Antibody substitutions against cysteine dioxygenase

The starting design is an antibody Fv set against a largely helical, acidic patch of cysteine dioxygenase. All structures and outcomes here are computed, and none has been measured.

Target sequence: MDTLIRKLREIFEDDEIDIDEVRLLLESYSSCKADWKKYAHFDPHKYTRNLVDRGNGKYNLMILCWAPGLGSNIHDHTNSHCFVKVLDGTLRESRFAWPETEDTVPMKQISQTDALTNDVTYMSDELGLHRMENPSHVENAVSLHLYIPPYQDCQIFDQRTGVKQTCTVTFYTKYGRKVDYRGSKEGKLKHVDTSGPSICGSSHHSASG

Starting design: VH: EVKLLESGPGLVAPSESLSITCTISGFSLTRYGVSWIRQPPGKGLEWLGVIGKDGDTYFNSLFKSRLSITRDNSKSQVFLEMDSLQTDDTAMYYCAKVNLLGALSYWGQGTSVTVSS VL: EIVMTQSPKFMSTSIGDRVNITCKATQNIGKYLTWYQQKPGQSPQALIFLAKVQSTGVPARFTGSGSGTDFTLTINNVKSEDLADYFCLQHSSGVSTFGSGTKLEIK

Predicted starting complex, target first:
Amino acid sequence: MDTLIRKLREIFEDDEIDIDEVRLLLESYSSCKADWKKYAHFDPHKYTRNLVDRGNGKYNLMILCWAPGLGSNIHDHTNSHCFVKVLDGTLRESRFAWPETEDTVPMKQISQTDALTNDVTYMSDELGLHRMENPSHVENAVSLHLYIPPYQDCQIFDQRTGVKQTCTVTFYTKYGRKVDYRGSKEGKLKHVDTSGPSICGSSHHSASG
Amino acid sequence: EVKLLESGPGLVAPSESLSITCTISGFSLTRYGVSWIRQPPGKGLEWLGVIGKDGDTYFNSLFKSRLSITRDNSKSQVFLEMDSLQTDDTAMYYCAKVNLLGALSYWGQGTSVTVSS
Amino acid sequence: EIVMTQSPKFMSTSIGDRVNITCKATQNIGKYLTWYQQKPGQSPQALIFLAKVQSTGVPARFTGSGSGTDFTLTINNVKSEDLADYFCLQHSSGVSTFGSGTKLEIK
Repeated sequence: MDTLIRKLREIFEDDEIDIDEVRLLLESYSSCKADWKKYAHFDPHKYTRNLVDRGNGKYNLMILCWAPGLGSNIHDHTNSHCFVKVLDGTLRESRFAWPETEDTVPMKQISQTDALTNDVTYMSDELGLHRMENPSHVENAVSLHLYIPPYQDCQIFDQRTGVKQTCTVTFYTKYGRKVDYRGSKEGKLKHVDTSGPSICGSSHHSASG
Repeated sequence: EVKLLESGPGLVAPSESLSITCTISGFSLTRYGVSWIRQPPGKGLEWLGVIGKDGDTYFNSLFKSRLSITRDNSKSQVFLEMDSLQTDDTAMYYCAKVNLLGALSYWGQGTSVTVSS
Repeated sequence: EIVMTQSPKFMSTSIGDRVNITCKATQNIGKYLTWYQQKPGQSPQALIFLAKVQSTGVPARFTGSGSGTDFTLTINNVKSEDLADYFCLQHSSGVSTFGSGTKLEIK
């Protein structure tokens, strides 16, 4: 993990990013639980987003933890590159076309693929929309996500209607530690819910299509 | 944008030395290595050697006794020197960027070297 | 010292065919094999990194497979622009080695 982060930072020292080298670096990493265990924090009801590295503001590297049956909403990537590497278990990626009309019609699924441990996938808004989910009823899944550049907001989509809404993404942990609220005297309650797009939350597993 | 450009003498007499300069832009020699490759006319690619980001060099054993690879990081230049040239050293000579996994990701256009009296 | 044995040396094929080019290493190089295409009069260009990862912009009909000692480049649905020389490169250590090359001609 530390070697991976160091090499990522080297790639991003230049203004122009070599996407091939980024993909190759992720492909070359062999998952080792000891490397990423400190970042892996599960919630039984929603997937979690755990920040690993920010790369001088040029990317977000994070680990997502998926208890059995959990999945994301169908979402875009806010003009960012999205790489996903499975670190443990299996993740199912369902890809969807962008809605073309303002009428409420079911979204068209264009593919469904199971990514195994160490597989790397790539998504961008040019390729469409996707949902990620843990298809297992009994096993956890863990994935490494790289977003270039970082984003705070994305769109989520209702599969049955194609209706979208804006969602703010948050973190469950940063650098291996839960985002914490202490009895702050600032007069503001800080919320710790960081799983998935925070407004939208994690959905339970939807193994039936 | 990553670019590499070879500049060499074109024509070299037998038994003399070859010196080729690779001028690079779009990446730093302190972060990436540069490799040298040649291709005799109508033949395959021959890997000659590399200078790594730390200044360490590695050479093809067939050429090791005749090769030197050096660099000037401040001028963004890498230098290939080869001694005791013979006619079978006639080739197109390339420099290439070595990515963090050791692959040759970007190549120069090459410079032709003919060894003839 | 790692030797790369590439075959065939020469292949003549028709548009729409499937072509397989192989490289065999004398010792285990893991996945550290890169495939290059060199069109006439041009510098080599990377096609496939790490045995199987396509370079950006490479058509999906180019695929790579293998690990350890045996590697294959597959060209599906060959097109006229695929006329080129093809080379593998092992880069598992500080010294790299090219295969001898394959000349592909299109009829």

Antibody residues carry H: or L: for the heavy or light chain and are numbered sequentially along each. Target residues have no prefix.

The heavy chain meets the acidic residues. H:R31 forms salt bridges with E13 and D14, and H:K53 with E10, while H:Y32 hydrogen-bonds to E21 and H:Y106 to D18. H:L100 rests against K7, I11 and E21. The hydrophobic L24 is surrounded by H:L101, L:F49, L:L50 and L:V53. L:K31 hydrogen-bonds to the backbone of E27, and L:S55 and L:T56 to D20.

Each candidate is built from and compared with the template, the best design so far.

1. What happens with H:Y32V, H:Y106F and L:S55F together? Prediction: binding is greatly reduced. The model cannot place the antibody reliably, so the new contacts are unknown. The substitutions remove the hydroxyl-bearing side chains that bond to E21, D18 and D20, a plausible cost, though their separate effects cannot be told apart.

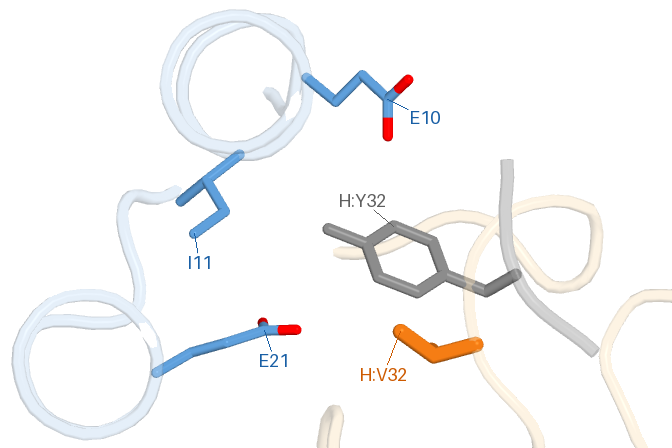
H:Y32V near E10, I11 and E21, with the old side chain gray, the new one orange and target residues blue. The close-ups each come from a single predicted structure, whose polar contacts are dashed; the text goes by what most predictions agree on, which may be fewer bonds.

2. How does H:L100V in CDR-H3 fare? Prediction: binding is improved, and this candidate becomes the template. Valine keeps the backbone hydrogen bond and packing with E21, but trades K7 and I11 for L25. The antibody shifts: the L:Q54 backbone gains a bond to R23, while L:S55 loses D20 and some light-chain packing goes. The shorter side chain may let the antibody settle more favorably.

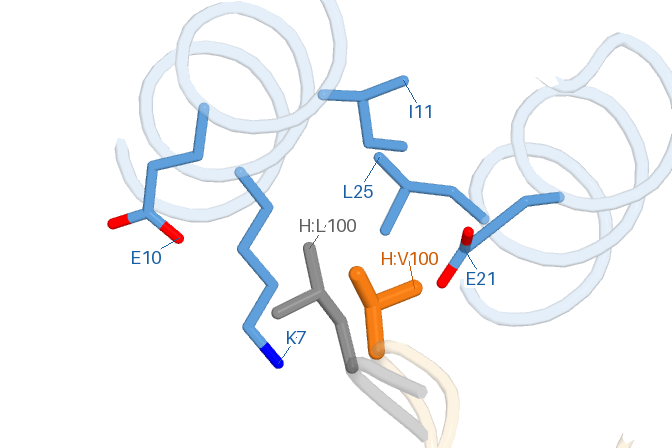
H:L100V among K7, E10, I11, E21 and L25.

3. What does H:Y106R do in the same loop? Prediction: binding is essentially unchanged, so the template stays. Tyrosine hydrogen-bonds to D18, whereas arginine finds no lasting partner, and H:V100 loses its backbone bond to E21. Opposite charge does not guarantee a salt bridge. The contacts leave unexplained why these losses cost so little.

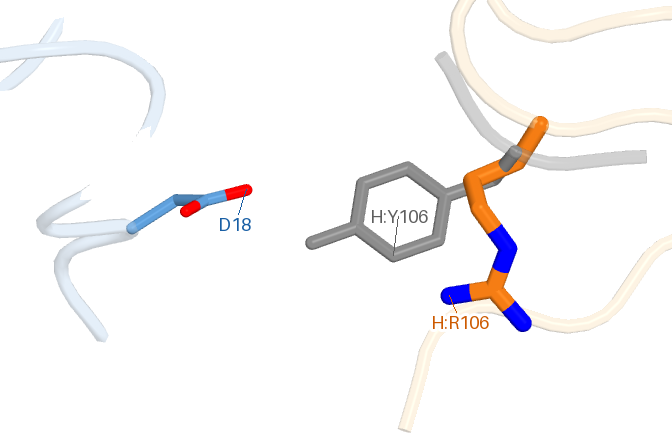
H:Y106R beside D18.

4. What follows from L:V53N in CDR-L2? Prediction: binding is sharply reduced. Valine lies against L24 and E27, and with asparagine no dependable arrangement emerges. A polar amide is probably a poor replacement for a nonpolar group next to L24.

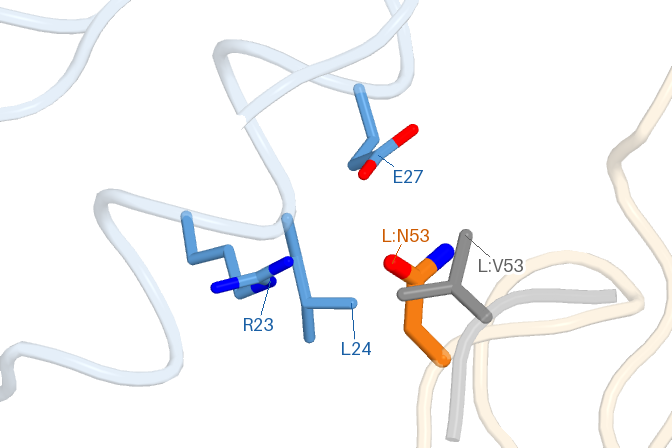
L:V53N near R23, L24 and E27.

5. How does the framework substitution L:F49L perform? Prediction: a large reduction in binding follows. The phenylalanine ring contacts L24, while the leucine candidate's placement is uncertain. Both residues are hydrophobic, which suggests that the ring's size or flat shape matters.

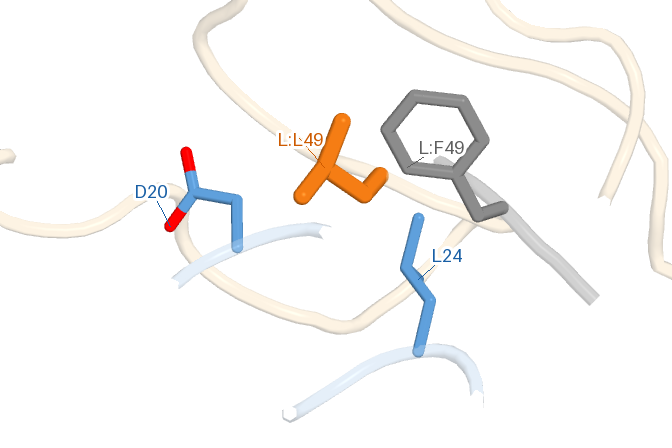
L:F49L beside D20 and L24.

6. What comes of combining L:F49A, L:L50K and L:T56V? Prediction: binding is strongly reduced, with no trustworthy model of the complex. Alanine removes the ring on L24, lysine replaces the leucine against E27 and S28, and valine lacks threonine's hydroxyl for bonding to D20. Any of these could contribute.

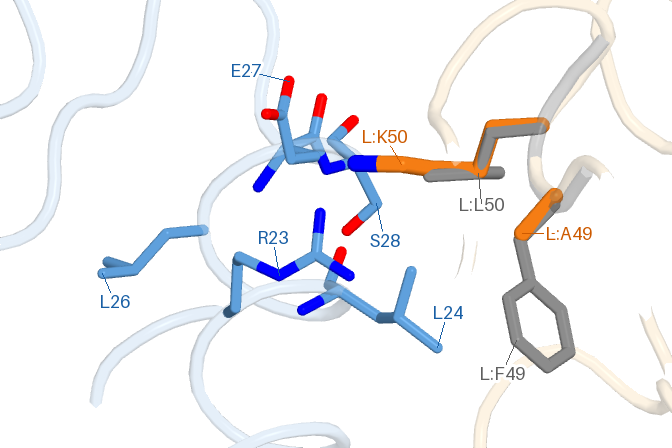
L:L50K and L:F49A near R23, L24, E27 and S28, with the candidate overlaid on the template's pose.

7. What is the effect of H:Y32R in CDR-H1? Prediction: improved binding makes this the new template. Tyrosine touches and hydrogen-bonds to E21, whereas arginine forms salt bridges with both D14 and E21. H:K97 gives up its own bridge to E21, and L:L50 regains contact with L24. A long, positive side chain seems well suited to spanning the two carboxylates.

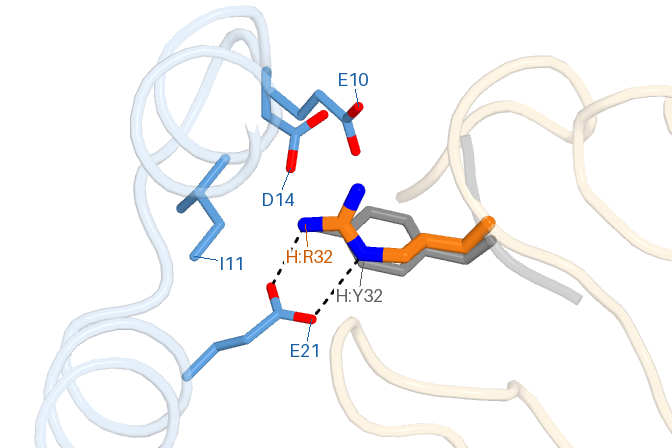
H:Y32R among E10, I11, D14 and E21.

8. How does H:R32F compare? Prediction: binding is greatly reduced. Phenylalanine only grazes D14 and E21, and H:V100 no longer packs against E21. H:K97 recovers its bridge to E21, but apparently cannot make up for a ring with neither charge nor a hydrogen-bond donor.

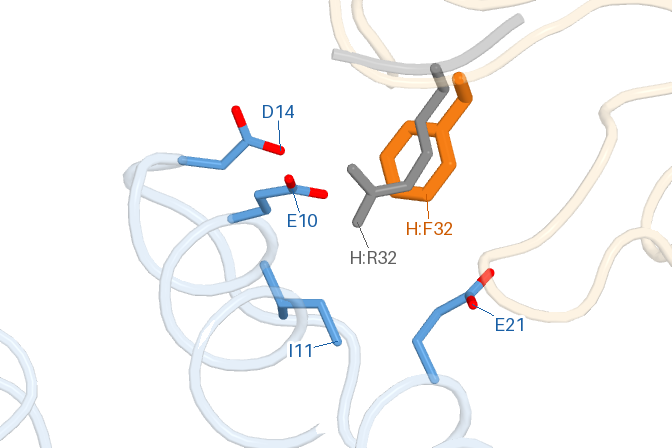
H:R32F among E10, I11, D14 and E21.

9. What do L:F49Y, L:V53Y and L:Q54L do together? Prediction: the result is much reduced binding. Both tyrosines maintain contact with L24, and L:Y53 adds a hydrogen bond to E27. The antibody moves, gaining bonds to D20 but losing the bond from L:54 to R23 and the packing of L:L50 against E27 and S28. Added bulk may unsettle the fit, although no substitution is tested alone.

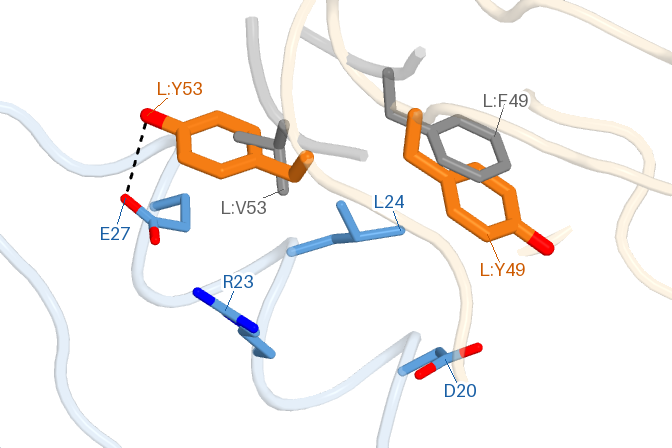
L:V53Y and L:F49Y near D20, R23, L24 and E27.

10. How does L:V53N fare now that the template carries H:R32? Prediction: binding is again sharply reduced. This time the complex can be modelled, with asparagine touching L24 and E27 as valine does, while L:L50 loses E27. So small a change in contacts hardly explains the drop, but burying a polar amide beside L24 might.

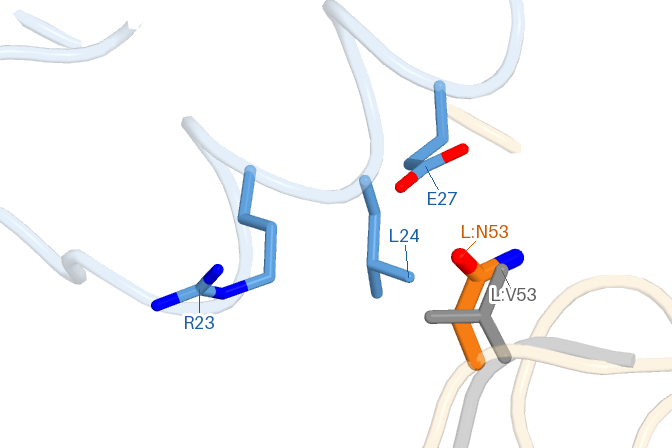
L:V53N beside R23, L24 and E27.

11. What happens with H:L101W in CDR-H3? Prediction: binding is reduced by a wide margin. Leucine contacts L24, L25 and S28, while tryptophan swaps S28 for E21 as the antibody repositions. New heavy-chain bonds reach E16, D18 and the E10 backbone, but H:K53 loses its salt bridge to E10 and L:K31 its bonds to the E27 and S28 backbone. The indole is probably too large for the earlier fit.

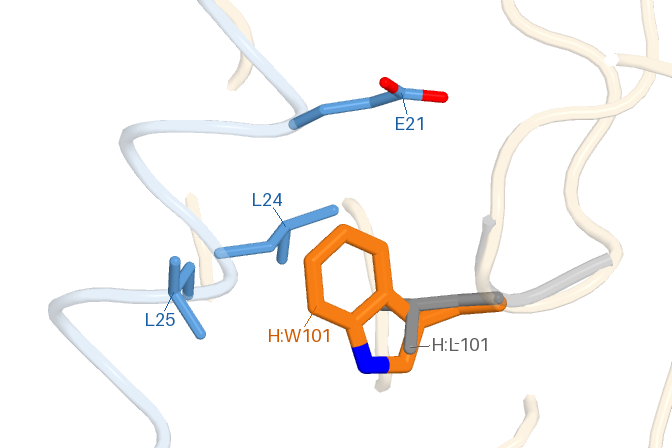
H:L101W near E21, L24 and L25, with the template overlaid on the new pose.

12. What results from H:R31H, H:T57K and L:G94Q? Prediction: binding is improved, and all three enter the template. Histidine stays against E13 and replaces arginine's salt bridges to E13 and D14 with a hydrogen bond to D14. H:K53 loses its bridge to E10. Neither H:57 in CDR-H2 nor L:94 in CDR-L3 holds a consistent target contact before or after. The contacts do not account for the gain, and no single substitution can be credited.

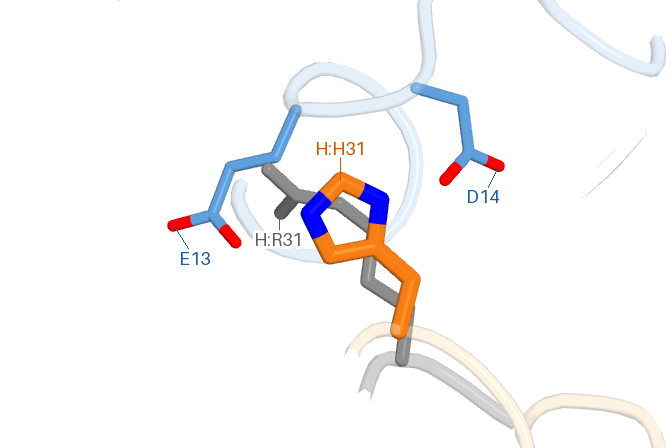
H:R31H beside E13 and D14.

13. How does H:R32S perform? Prediction: binding is reduced. Serine loses both salt bridges and scarcely reaches D14. The antibody shifts, bringing the H:E1 backbone to E16, H:H31 against D14 and H:K53 back to E10. These contacts may partly offset the missing charge.

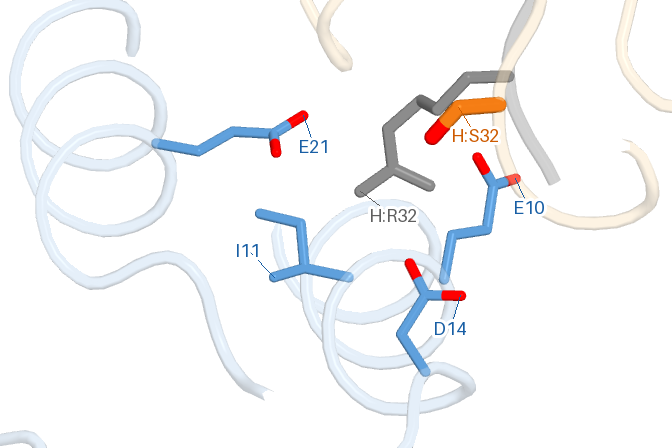
H:R32S among E10, I11, D14 and E21.

14. What is the effect of H:R32D, L:Q54N and L:T56N together? Prediction: binding is greatly reduced. Aspartate puts a negative charge near D14 and E21, where arginine pairs with both. L:N54 loses the backbone bond to R23, and L:N56 touches D20 without threonine's hydrogen bond. H:K97 again bridges to E21. Repulsion is a likely contributor, but it cannot be separated from the light-chain losses.

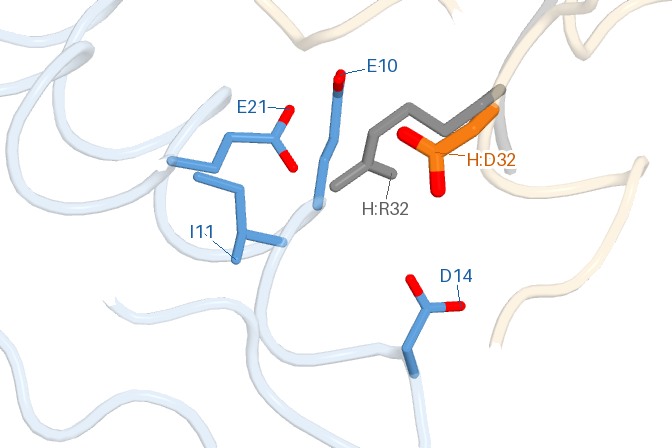
H:R32D among E10, I11, D14 and E21.

The best design overall is candidate 12, carrying H:R31H, H:Y32R, H:T57K, H:L100V and L:G94Q. Its predicted binding is greatly improved over the start, and its interface is modelled with confidence.

Final design: VH: EVKLLESGPGLVAPSESLSITCTISGFSLTHRGVSWIRQPPGKGLEWLGVIGKDGDKYFNSLFKSRLSITRDNSKSQVFLEMDSLQTDDTAMYYCAKVNVLGALSYWGQGTSVTVSS VL: EIVMTQSPKFMSTSIGDRVNITCKATQNIGKYLTWYQQKPGQSPQALIFLAKVQSTGVPARFTGSGSGTDFTLTINNVKSEDLADYFCLQHSSQVSTFGSGTKLEIK

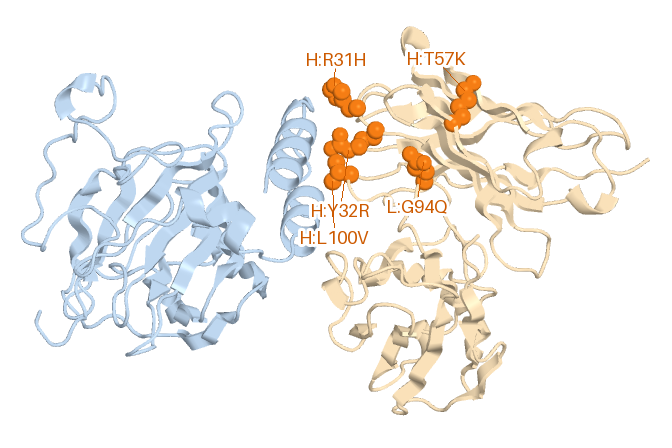
The final complex, with the target pale blue, the antibody pale orange and side chains that differ from the start as orange spheres.

Against this target, the predictions favor a well-placed positive charge alongside closely fitted hydrophobic packing. Arginine is the best residue tried at H:32, where it bridges D14 and E21. Valine is preferred to leucine at H:100, and lies against I11 and E21 in the final model. Around L24, the favored set is leucine at H:101, phenylalanine at L:49 and the small, nonpolar valine at L:53, with L:L50 covering E27 and S28.

Hydrogen bonds complete the interface: H:H31 to D14, H:Y106 to D18, L:T56 to D20, the L:Q54 backbone to R23, and L:K31 to the backbone of E27 and S28. Their individual importance is less clear, and H:106 tolerates arginine.

The predictions argue against neutral or acidic replacements for H:R32, a polar amide at L:53, a smaller side chain at L:49 and a bulky ring at H:101. New contacts alone are no assurance of better predicted binding.